The target is a DUF4164 domain-containing protein from Leptolyngbya sp.

Target sequence: MPNLVMAEQEELATNPSEGGQDKMTQPTDEWAQLEARITANEVELSTLRSDMTQRFTELETRVSSNESSIDLAGLRNMSTARSLAAHQDNVKEVMGELADRVVALVLDLLGRIEAIERRLNRGEE

Starting binder: MDEKMKKKLDRFLDELIDVALEGFEAVKKIFEKNGVSAEVIEEVEKAAEAIKEVASPAQLAEALFYLRGFLLIYKSVPRVRRLLS

The predicted pose of the binder on its target:
Amino acid sequence: MPNLVMAEQEELATNPSEGGQDKMTQPTDEWAQLEARITANEVELSTLRSDMTQRFTELETRVSSNESSIDLAGLRNMSTARSLAAHQDNVKEVMGELADRVVALVLDLLGRIEAIERRLNRGEE
Amino acid sequence: MDEKMKKKLDRFLDELIDVALEGFEAVKKIFEKNGVSAEVIEEVEKAAEAIKEVASPAQLAEALFYLRGFLLIYKSVPRVRRLLS
């Protein structure tokens, strides 16, 4: 499974399209491309927020429905116990996915900013 | 980097923090209703407080790595199969 590292390097090599513009303001073009990437990531973050809210709301509703239909003696009912345990596992999975997606967004932007700054330092002096 | 770009990055960081805090609050509510122990809920609250203190992308990455570590440990804790016992 080492393809992710090679794909990342290839993507960096193929992403420095200088916008197709041949003006001499290439650092401005690179900052504009970074700004577009930040805007795209803001849209993705908004989508993540909506997805997260919907999934947690659905899970909260299922847990609340189980509580509302519980006879206290029925808490030992194996079907109800399995349903509650499954909801806990689903919450852990959703939270883990949220953490992974947020970390990926942060690391992607930090890496792109660092790469642009290294190129600007080499190219301008 | 110019000031416009720094301002845009700061706004993105603020929004990311808000999304993470909303997620922690939702997790806390579901865990409370599902009978998760107070010790686990306090760890979720500690992670949320750490994210509120974030002032830089590096601090955010560190706080999120702590969250991932907490979730891995929580997966290994015995299930709450006893339900409200």

All structures and shifts in binding described here are computed, not measured.

## Positions 12, 75 and 83

The template, meaning the best design so far, is at first the starting binder, which has no reliable placement on the target. Are leucine in place of its Phe12, glutamate in place of Lys75 and isoleucine in place of Leu83 together positive, negative or null for affinity?

Result: Negative, by prediction. The swaps fall in helix 1, a loop and helix 4, respectively. Placement stays uncertain, so contacts cannot explain the loss.

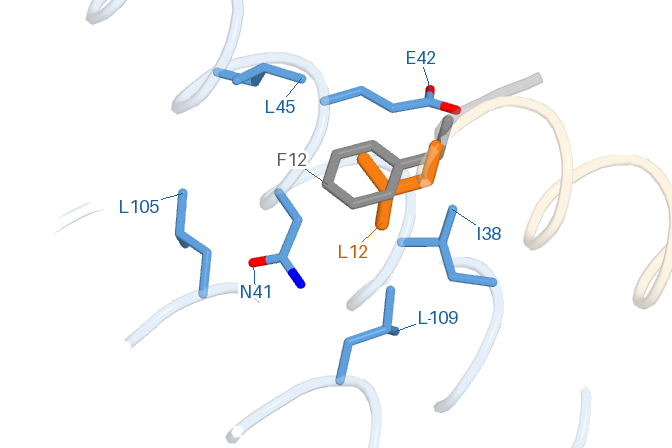
Leucine (orange) in place of binder Phe12 (gray), with target residues in blue, including Ile38, Leu45, Leu105 and Leu109. Throughout, dashed lines are the polar contacts of just the one model drawn; the discussion ignores those that don't recur across predictions.

## Position 19

What would you expect from threonine in place of binder Val19, a helix 1 residue with no established contacts?

Result: Expect weaker binding. The variant has no settled position either. Threonine resembles valine in shape but carries a hydroxyl, which may spoil a hydrophobic surface.

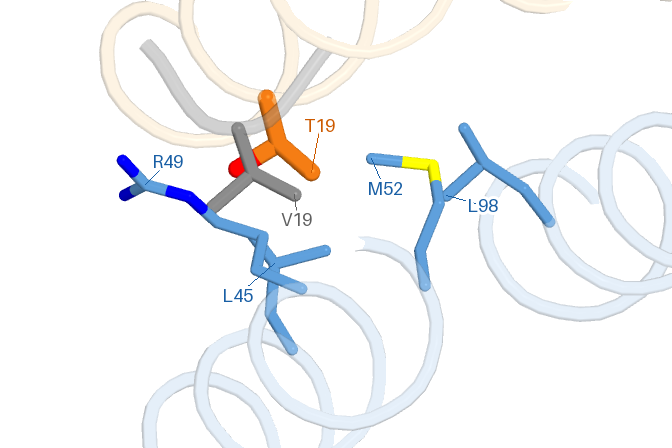
Threonine in place of binder Val19, with target Leu45, Arg49, Met52 and Leu98.

## Positions 15, 31 and 67

Does a variant with serine in place of Glu15, proline in place of Phe31 and lysine in place of Leu67 outperform the template, whose contacts are unknown?

Result: No, it is predicted to underperform, and no dependable complex emerges. Proline could disrupt helix 1, and lysine could upset packing around helix 3, but the three effects cannot be separated.

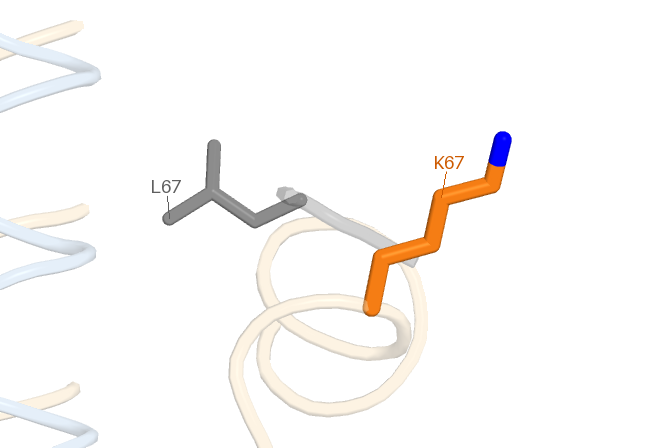
Lysine in place of binder Leu67, with the template overlaid on the variant and no target residue nearby.

## Position 30

Binder Ile30, in helix 1, has no known partners. How does arginine in its place rate for affinity?

Result: Negative, as modelled. How this variant docks is unclear, though a long, charged side chain may be unwelcome at a hydrophobic position.

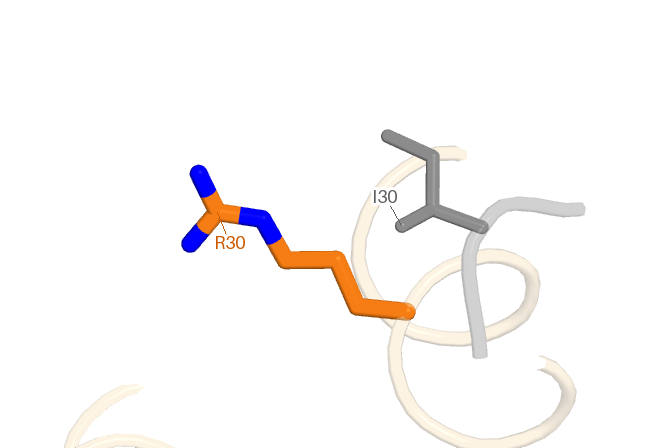
Arginine in place of binder Ile30, with the template overlaid on the variant and no target residue close enough to draw.

## Position 34

Binder Asn34, in helix 1, also has no known partners. What should happen with leucine in its place?

Result: Expect stronger binding, and this variant becomes the template. The binder now takes a well-defined position, with its Leu34 against target Val63, Leu84, His87 and Gln88. Trading a polar amide for a hydrocarbon side chain probably anchors this end of the helix in a partly hydrophobic patch.

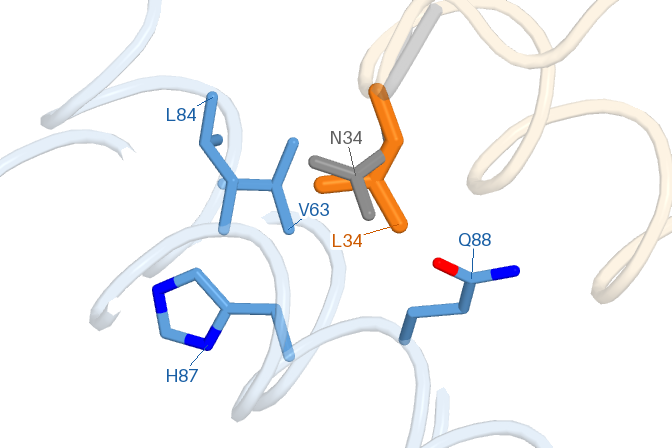
Leucine in place of binder Asn34, with target Val63, Leu84, His87 and Gln88.

## Position 60

Binder Leu60, in helix 3, rests on target Val106. Does a variant with tyrosine in its place beat the template?

Result: No, its predicted binding is far weaker. The binder loses its defined placement, perhaps because a rigid aromatic ring cannot fit where leucine does.

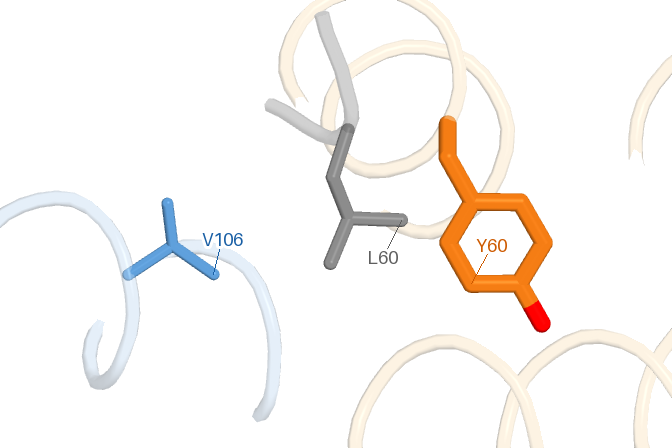
Tyrosine in place of binder Leu60, overlaid on the template's pose, with target Val106.

## Position 30 again

Binder Ile30 now lies against target Phe56, Glu60 and Val91. Is leucine in its place positive, negative or null?

Result: Null for predicted affinity, so the template stands. Leucine keeps those partners and also reaches target Leu59 and Val63, without apparent benefit. Given the earlier loss with arginine, the position seems to prefer an aliphatic side chain while tolerating different branching.

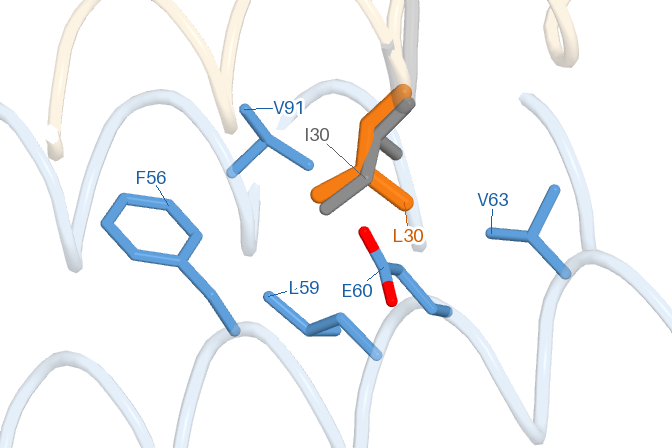
Leucine in place of binder Ile30, with target Phe56, Leu59, Glu60, Val63 and Val91.

## Position 16

What would you expect from phenylalanine in place of binder Leu16, which meets target Leu45 and Val102 from helix 1?

Result: Expect much weaker binding. The variant can no longer be placed reliably. The space beside these target residues probably accommodates leucine but not a broad ring.

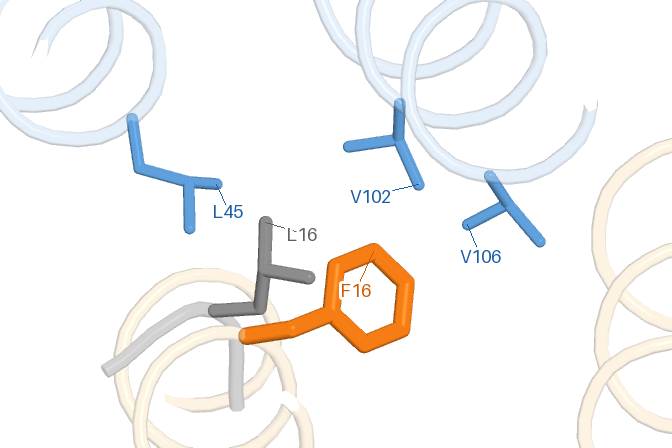
Phenylalanine in place of binder Leu16, with target Leu45, Val102 and Val106.

## Position 5

Binder Met5, early in helix 1, touches target Trp31, Leu34 and Glu35. Does valine in its place improve on the template?

Result: Yes, by a large predicted margin, making this the new template. Valine keeps the same partners, while binder Met1 gains contact with target Ile113. The shorter, less flexible side chain may let the tip of the helix seat more snugly.

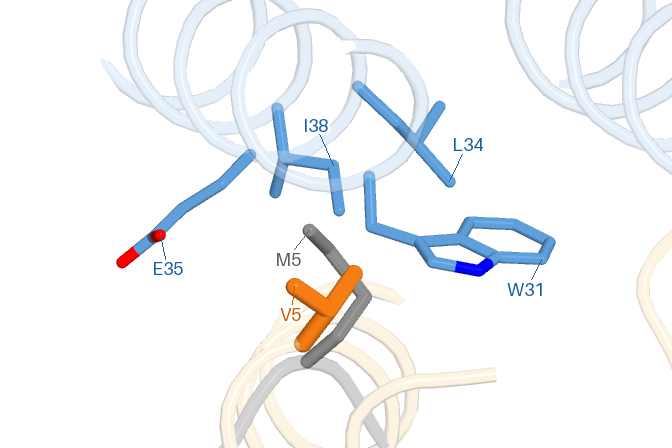
Valine in place of binder Met5, with target Trp31, Leu34, Glu35 and Ile38.

## Positions 5, 12 and 31

Binder Val5 touches target Trp31, Leu34 and Glu35. Binder Phe12 sits among target Ile38, Asn41, Glu42, Leu45, Leu105 and Leu109, and binder Phe31 meets target Val91. How do methionine in place of Val5, tryptophan in place of Phe12 and tyrosine in place of Phe31 rate together?

Result: Strongly negative for computed affinity. Methionine and tyrosine keep the old partners, but tryptophan loses target Ile38, Glu42 and Leu45 while gaining Val106. New polar contacts, including a salt bridge from binder Lys8 to target Glu35, do not compensate. Undoing the favorable valine swap probably costs something, and tryptophan may be too bulky.

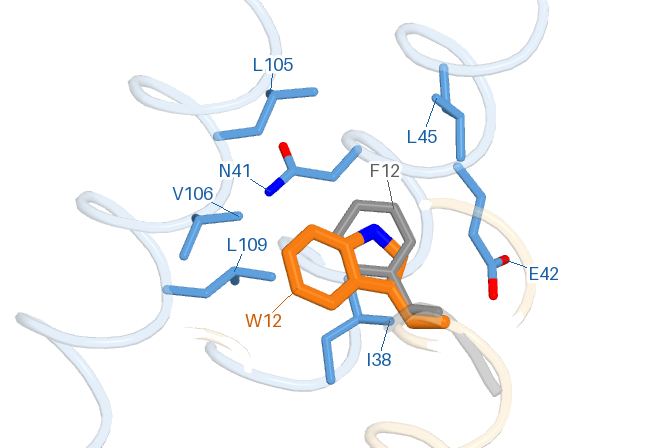
Tryptophan in place of binder Phe12, with target residues including Ile38, Glu42, Leu45 and Val106.

## Positions 27, 57 and 58

Binder Val27, in helix 1, contacts target Phe56, Val91 and Met95, while binder Pro57 and Ala58, in helix 3, graze target Val106. What should follow from isoleucine in place of Val27, tyrosine in place of Pro57 and isoleucine in place of Ala58?

Result: Expect weaker binding. The tyrosine lies against target Val106, Leu109 and Leu110, and binder Ile58 brushes that same Leu110. However, binder Ile27 loses target Phe56, and binder Phe12 and Leu16 lose target Leu105. The added bulk may shift helix 1.

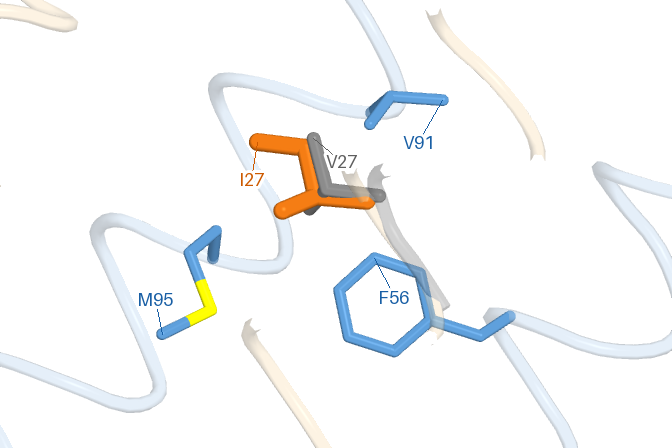
Isoleucine in place of binder Val27, with target Phe56, Val91 and Met95.

## Position 64

Binder Leu64, in helix 3, nestles against target Ala99, Val102 and Val103. Does a variant with tyrosine in its place outperform the template?

Result: No, it is predicted to fall far behind. Tyrosine keeps both valines but loses target Ala99, and binder Leu16 parts from target Leu105. This hydrophobic patch seems poorly suited to a large ring with a polar tip.

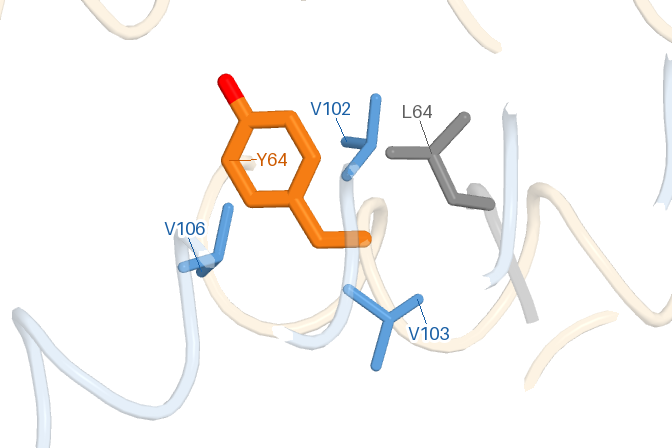
Tyrosine in place of binder Leu64, with the template overlaid on the variant beside target Val102, Val103 and Val106.

## Positions 2, 15 and 20

Binder Asp2, in the opening loop, skims target Trp31. In helix 1, binder Glu15 touches target Leu45 and forms a salt bridge with Arg49, while binder Ala20 grazes target Met95. Are proline in place of Asp2, glutamine in place of Glu15 and valine in place of Ala20 positive, negative or null?

Result: Positive for predicted affinity, and all three enter the template. Proline rests on target Trp31, glutamine hydrogen-bonds to target Glu42, and valine reaches target Val102. Together these may outweigh the lost salt bridge, but no single swap can be credited.

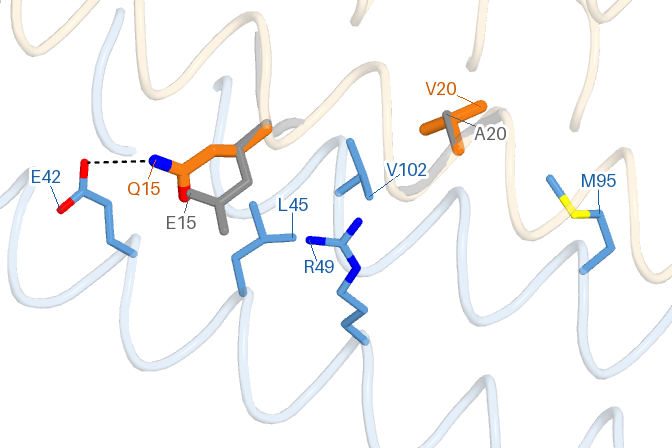
Glutamine in place of binder Glu15 and valine in place of Ala20, with target Glu42, Leu45, Arg49, Met95 and Val102.

## Position 8

Binder Lys8, in helix 1, lies along target Glu35, Ile38 and Thr39, hydrogen-bonding to the last. What would you expect from leucine in its place?

Result: Expect roughly unchanged binding, and lysine stays. Leucine loses target Thr39 but keeps the other partners. New contacts elsewhere, such as binder Ala61 with target Val103, may offset the missing hydrogen bond.

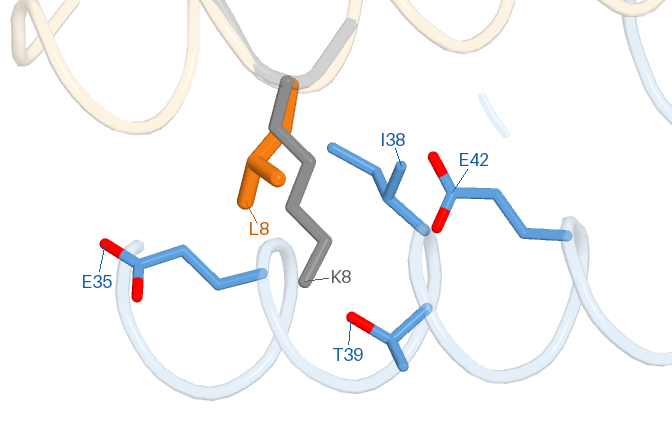
Leucine in place of binder Lys8, with target Glu35, Ile38, Thr39 and Glu42.

## Position 61

Binder Ala61, in helix 3, only just reaches target Val103 and Val106. Does tyrosine in its place improve on the template?

Result: No, modelled binding is weaker. Tyrosine does settle against target Val103 and Leu107, so the contacts alone do not explain the loss. Its bulk may crowd the helix.

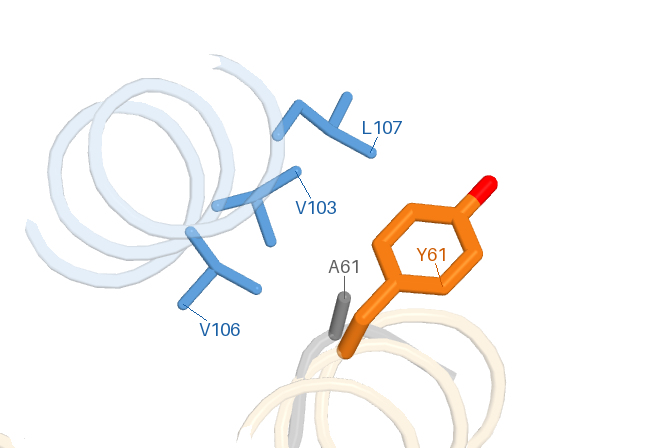
Tyrosine in place of binder Ala61, with target Val103, Val106 and Leu107.

## Positions 15, 18 and 26

Along helix 1, binder Gln15 hydrogen-bonds to target Glu42, binder Asp18 brushes target Arg49, and binder Ala26 meets target Phe56. How do leucine in place of Gln15, leucine in place of Asp18 and valine in place of Ala26 rate?

Result: Strongly negative, by prediction. Binder Leu15 trades the hydrogen bond for contact with target Leu45, while the other two keep their partners. Binder Ile30 loses target Phe56, and binder Lys33 loses target Glu60. Lost polar pairing and crowding by the valine could both contribute.

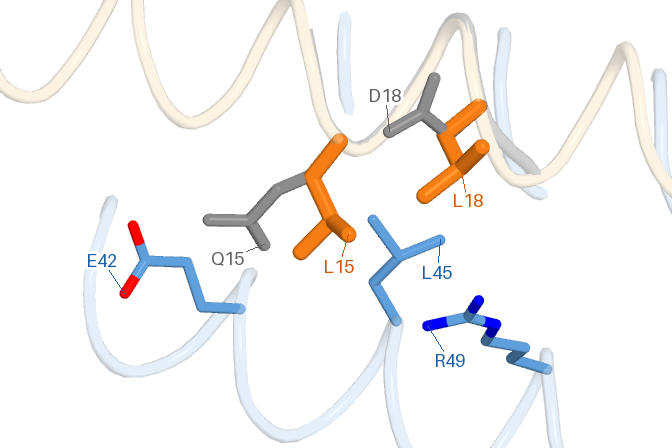
Leucines in place of binder Gln15 and Asp18, with target Glu42, Leu45 and Arg49.

## Position 74

Binder Tyr74, in a loop, shares a backbone hydrogen bond with target Lys92. What should happen with glutamate in its place?

Result: Expect about the same binding, leaving the template unchanged. Glutamate makes no lasting target contact, which suggests that the hydrogen bond contributes little.

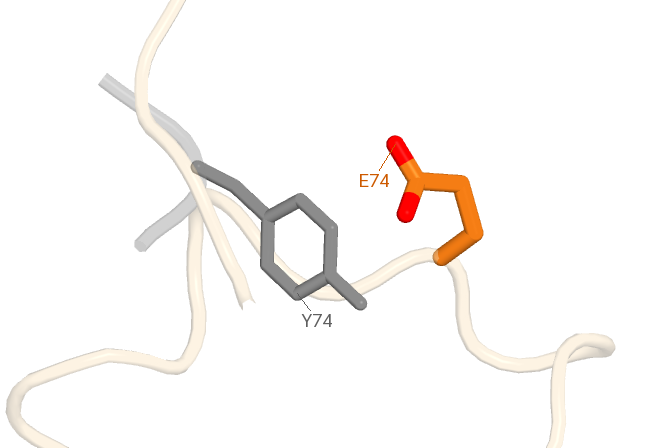
Glutamate in place of binder Tyr74, with the template overlaid on the variant and no target residue nearby.

## Position 36

Binder Val36, in the loop after helix 1, leans on target Gln88. Does a variant with alanine in its place outperform the template?

Result: No, they are predicted to perform alike, and valine stays. Alanine loses the contact, while binder Lys33 gains a hydrogen bond to target Ser64. These changes may cancel, or both may be minor.

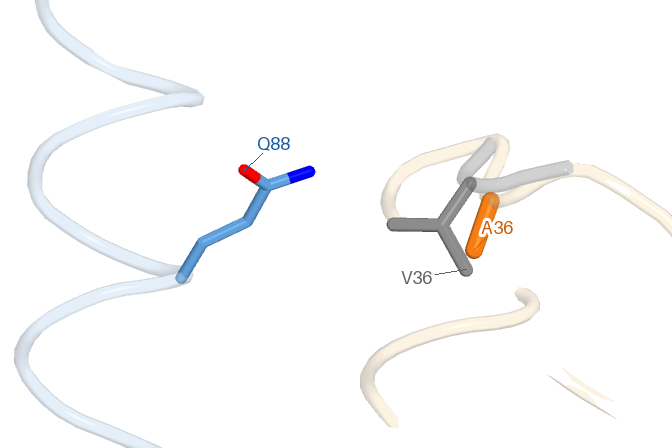
Alanine in place of binder Val36, with target Gln88.

## Position 65

Binder Phe65, in helix 3, lies against target Val103 and Leu107. Is tyrosine in its place positive, negative or null?

Result: Null for computed affinity, so the swap is not kept. Tyrosine has no persistent target contact, suggesting that this ring's packing is dispensable.

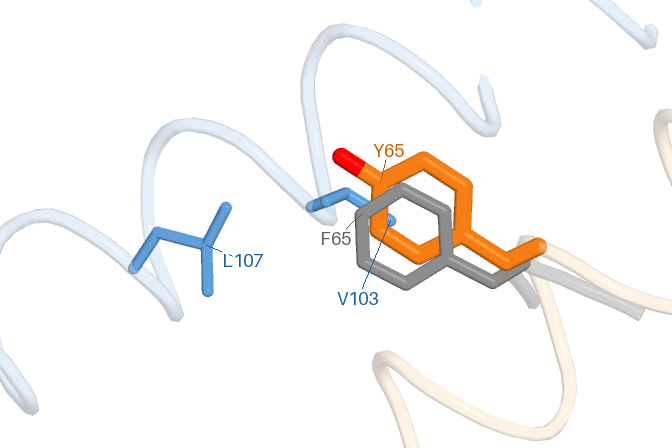
Tyrosine in place of binder Phe65, with target Val103 and Leu107.

## Which design comes out on top?

The best design has proline in place of Asp2, valine in place of Met5, glutamine in place of Glu15, valine in place of Ala20 and leucine in place of Asn34. It is predicted to bind far better than the starting binder, through a confidently modelled interface.

Final binder: MPEKVKKKLDRFLDQLIDVVLEGFEAVKKIFEKLGVSAEVIEEVEKAAEAIKEVASPAQLAEALFYLRGFLLIYKSVPRVRRLLS

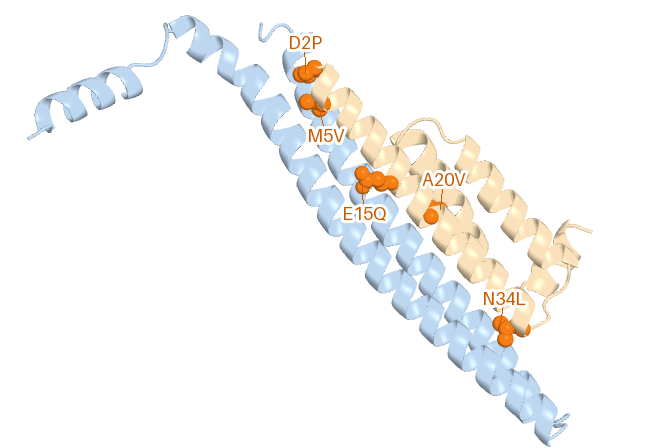
The final complex, with the target pale blue, the binder pale orange and side chains that differ from the start as orange spheres.

## What does this target want from a binder?

The predictions favor a long hydrophobic stripe on binder helix 1. The clearest gains lie at its ends: a compact valine at position 5, beside target Leu34, and a leucine at position 34, against target Val63, Leu84, His87 and Gln88. Between them, binder Phe12, Leu16, Val19, Val20, Val27 and Ile30 cover a surface that includes target Ile38, Leu45, Phe56, Val91 and Val102. Helix 3 is best served by leucines at positions 60 and 64 and a small residue at 61.

Polar contacts accompany this core. Binder Gln15 hydrogen-bonds to target Glu42, and binder Lys4, Glu22, Lys29 and Arg68 form salt bridges with target Glu35, Arg49, Glu60 and Asp100, respectively, though none is tested alone.

The predictions tolerate leucine at binder positions 8 and 30, alanine at 36, tyrosine at 65 and glutamate at 74. They disfavor threonine at 19 and arginine at 30, both tried before the binder has a defined placement. Above all, they favor keeping aromatic bulk out of binder positions 16, 60 and 64 and, less strongly, 61.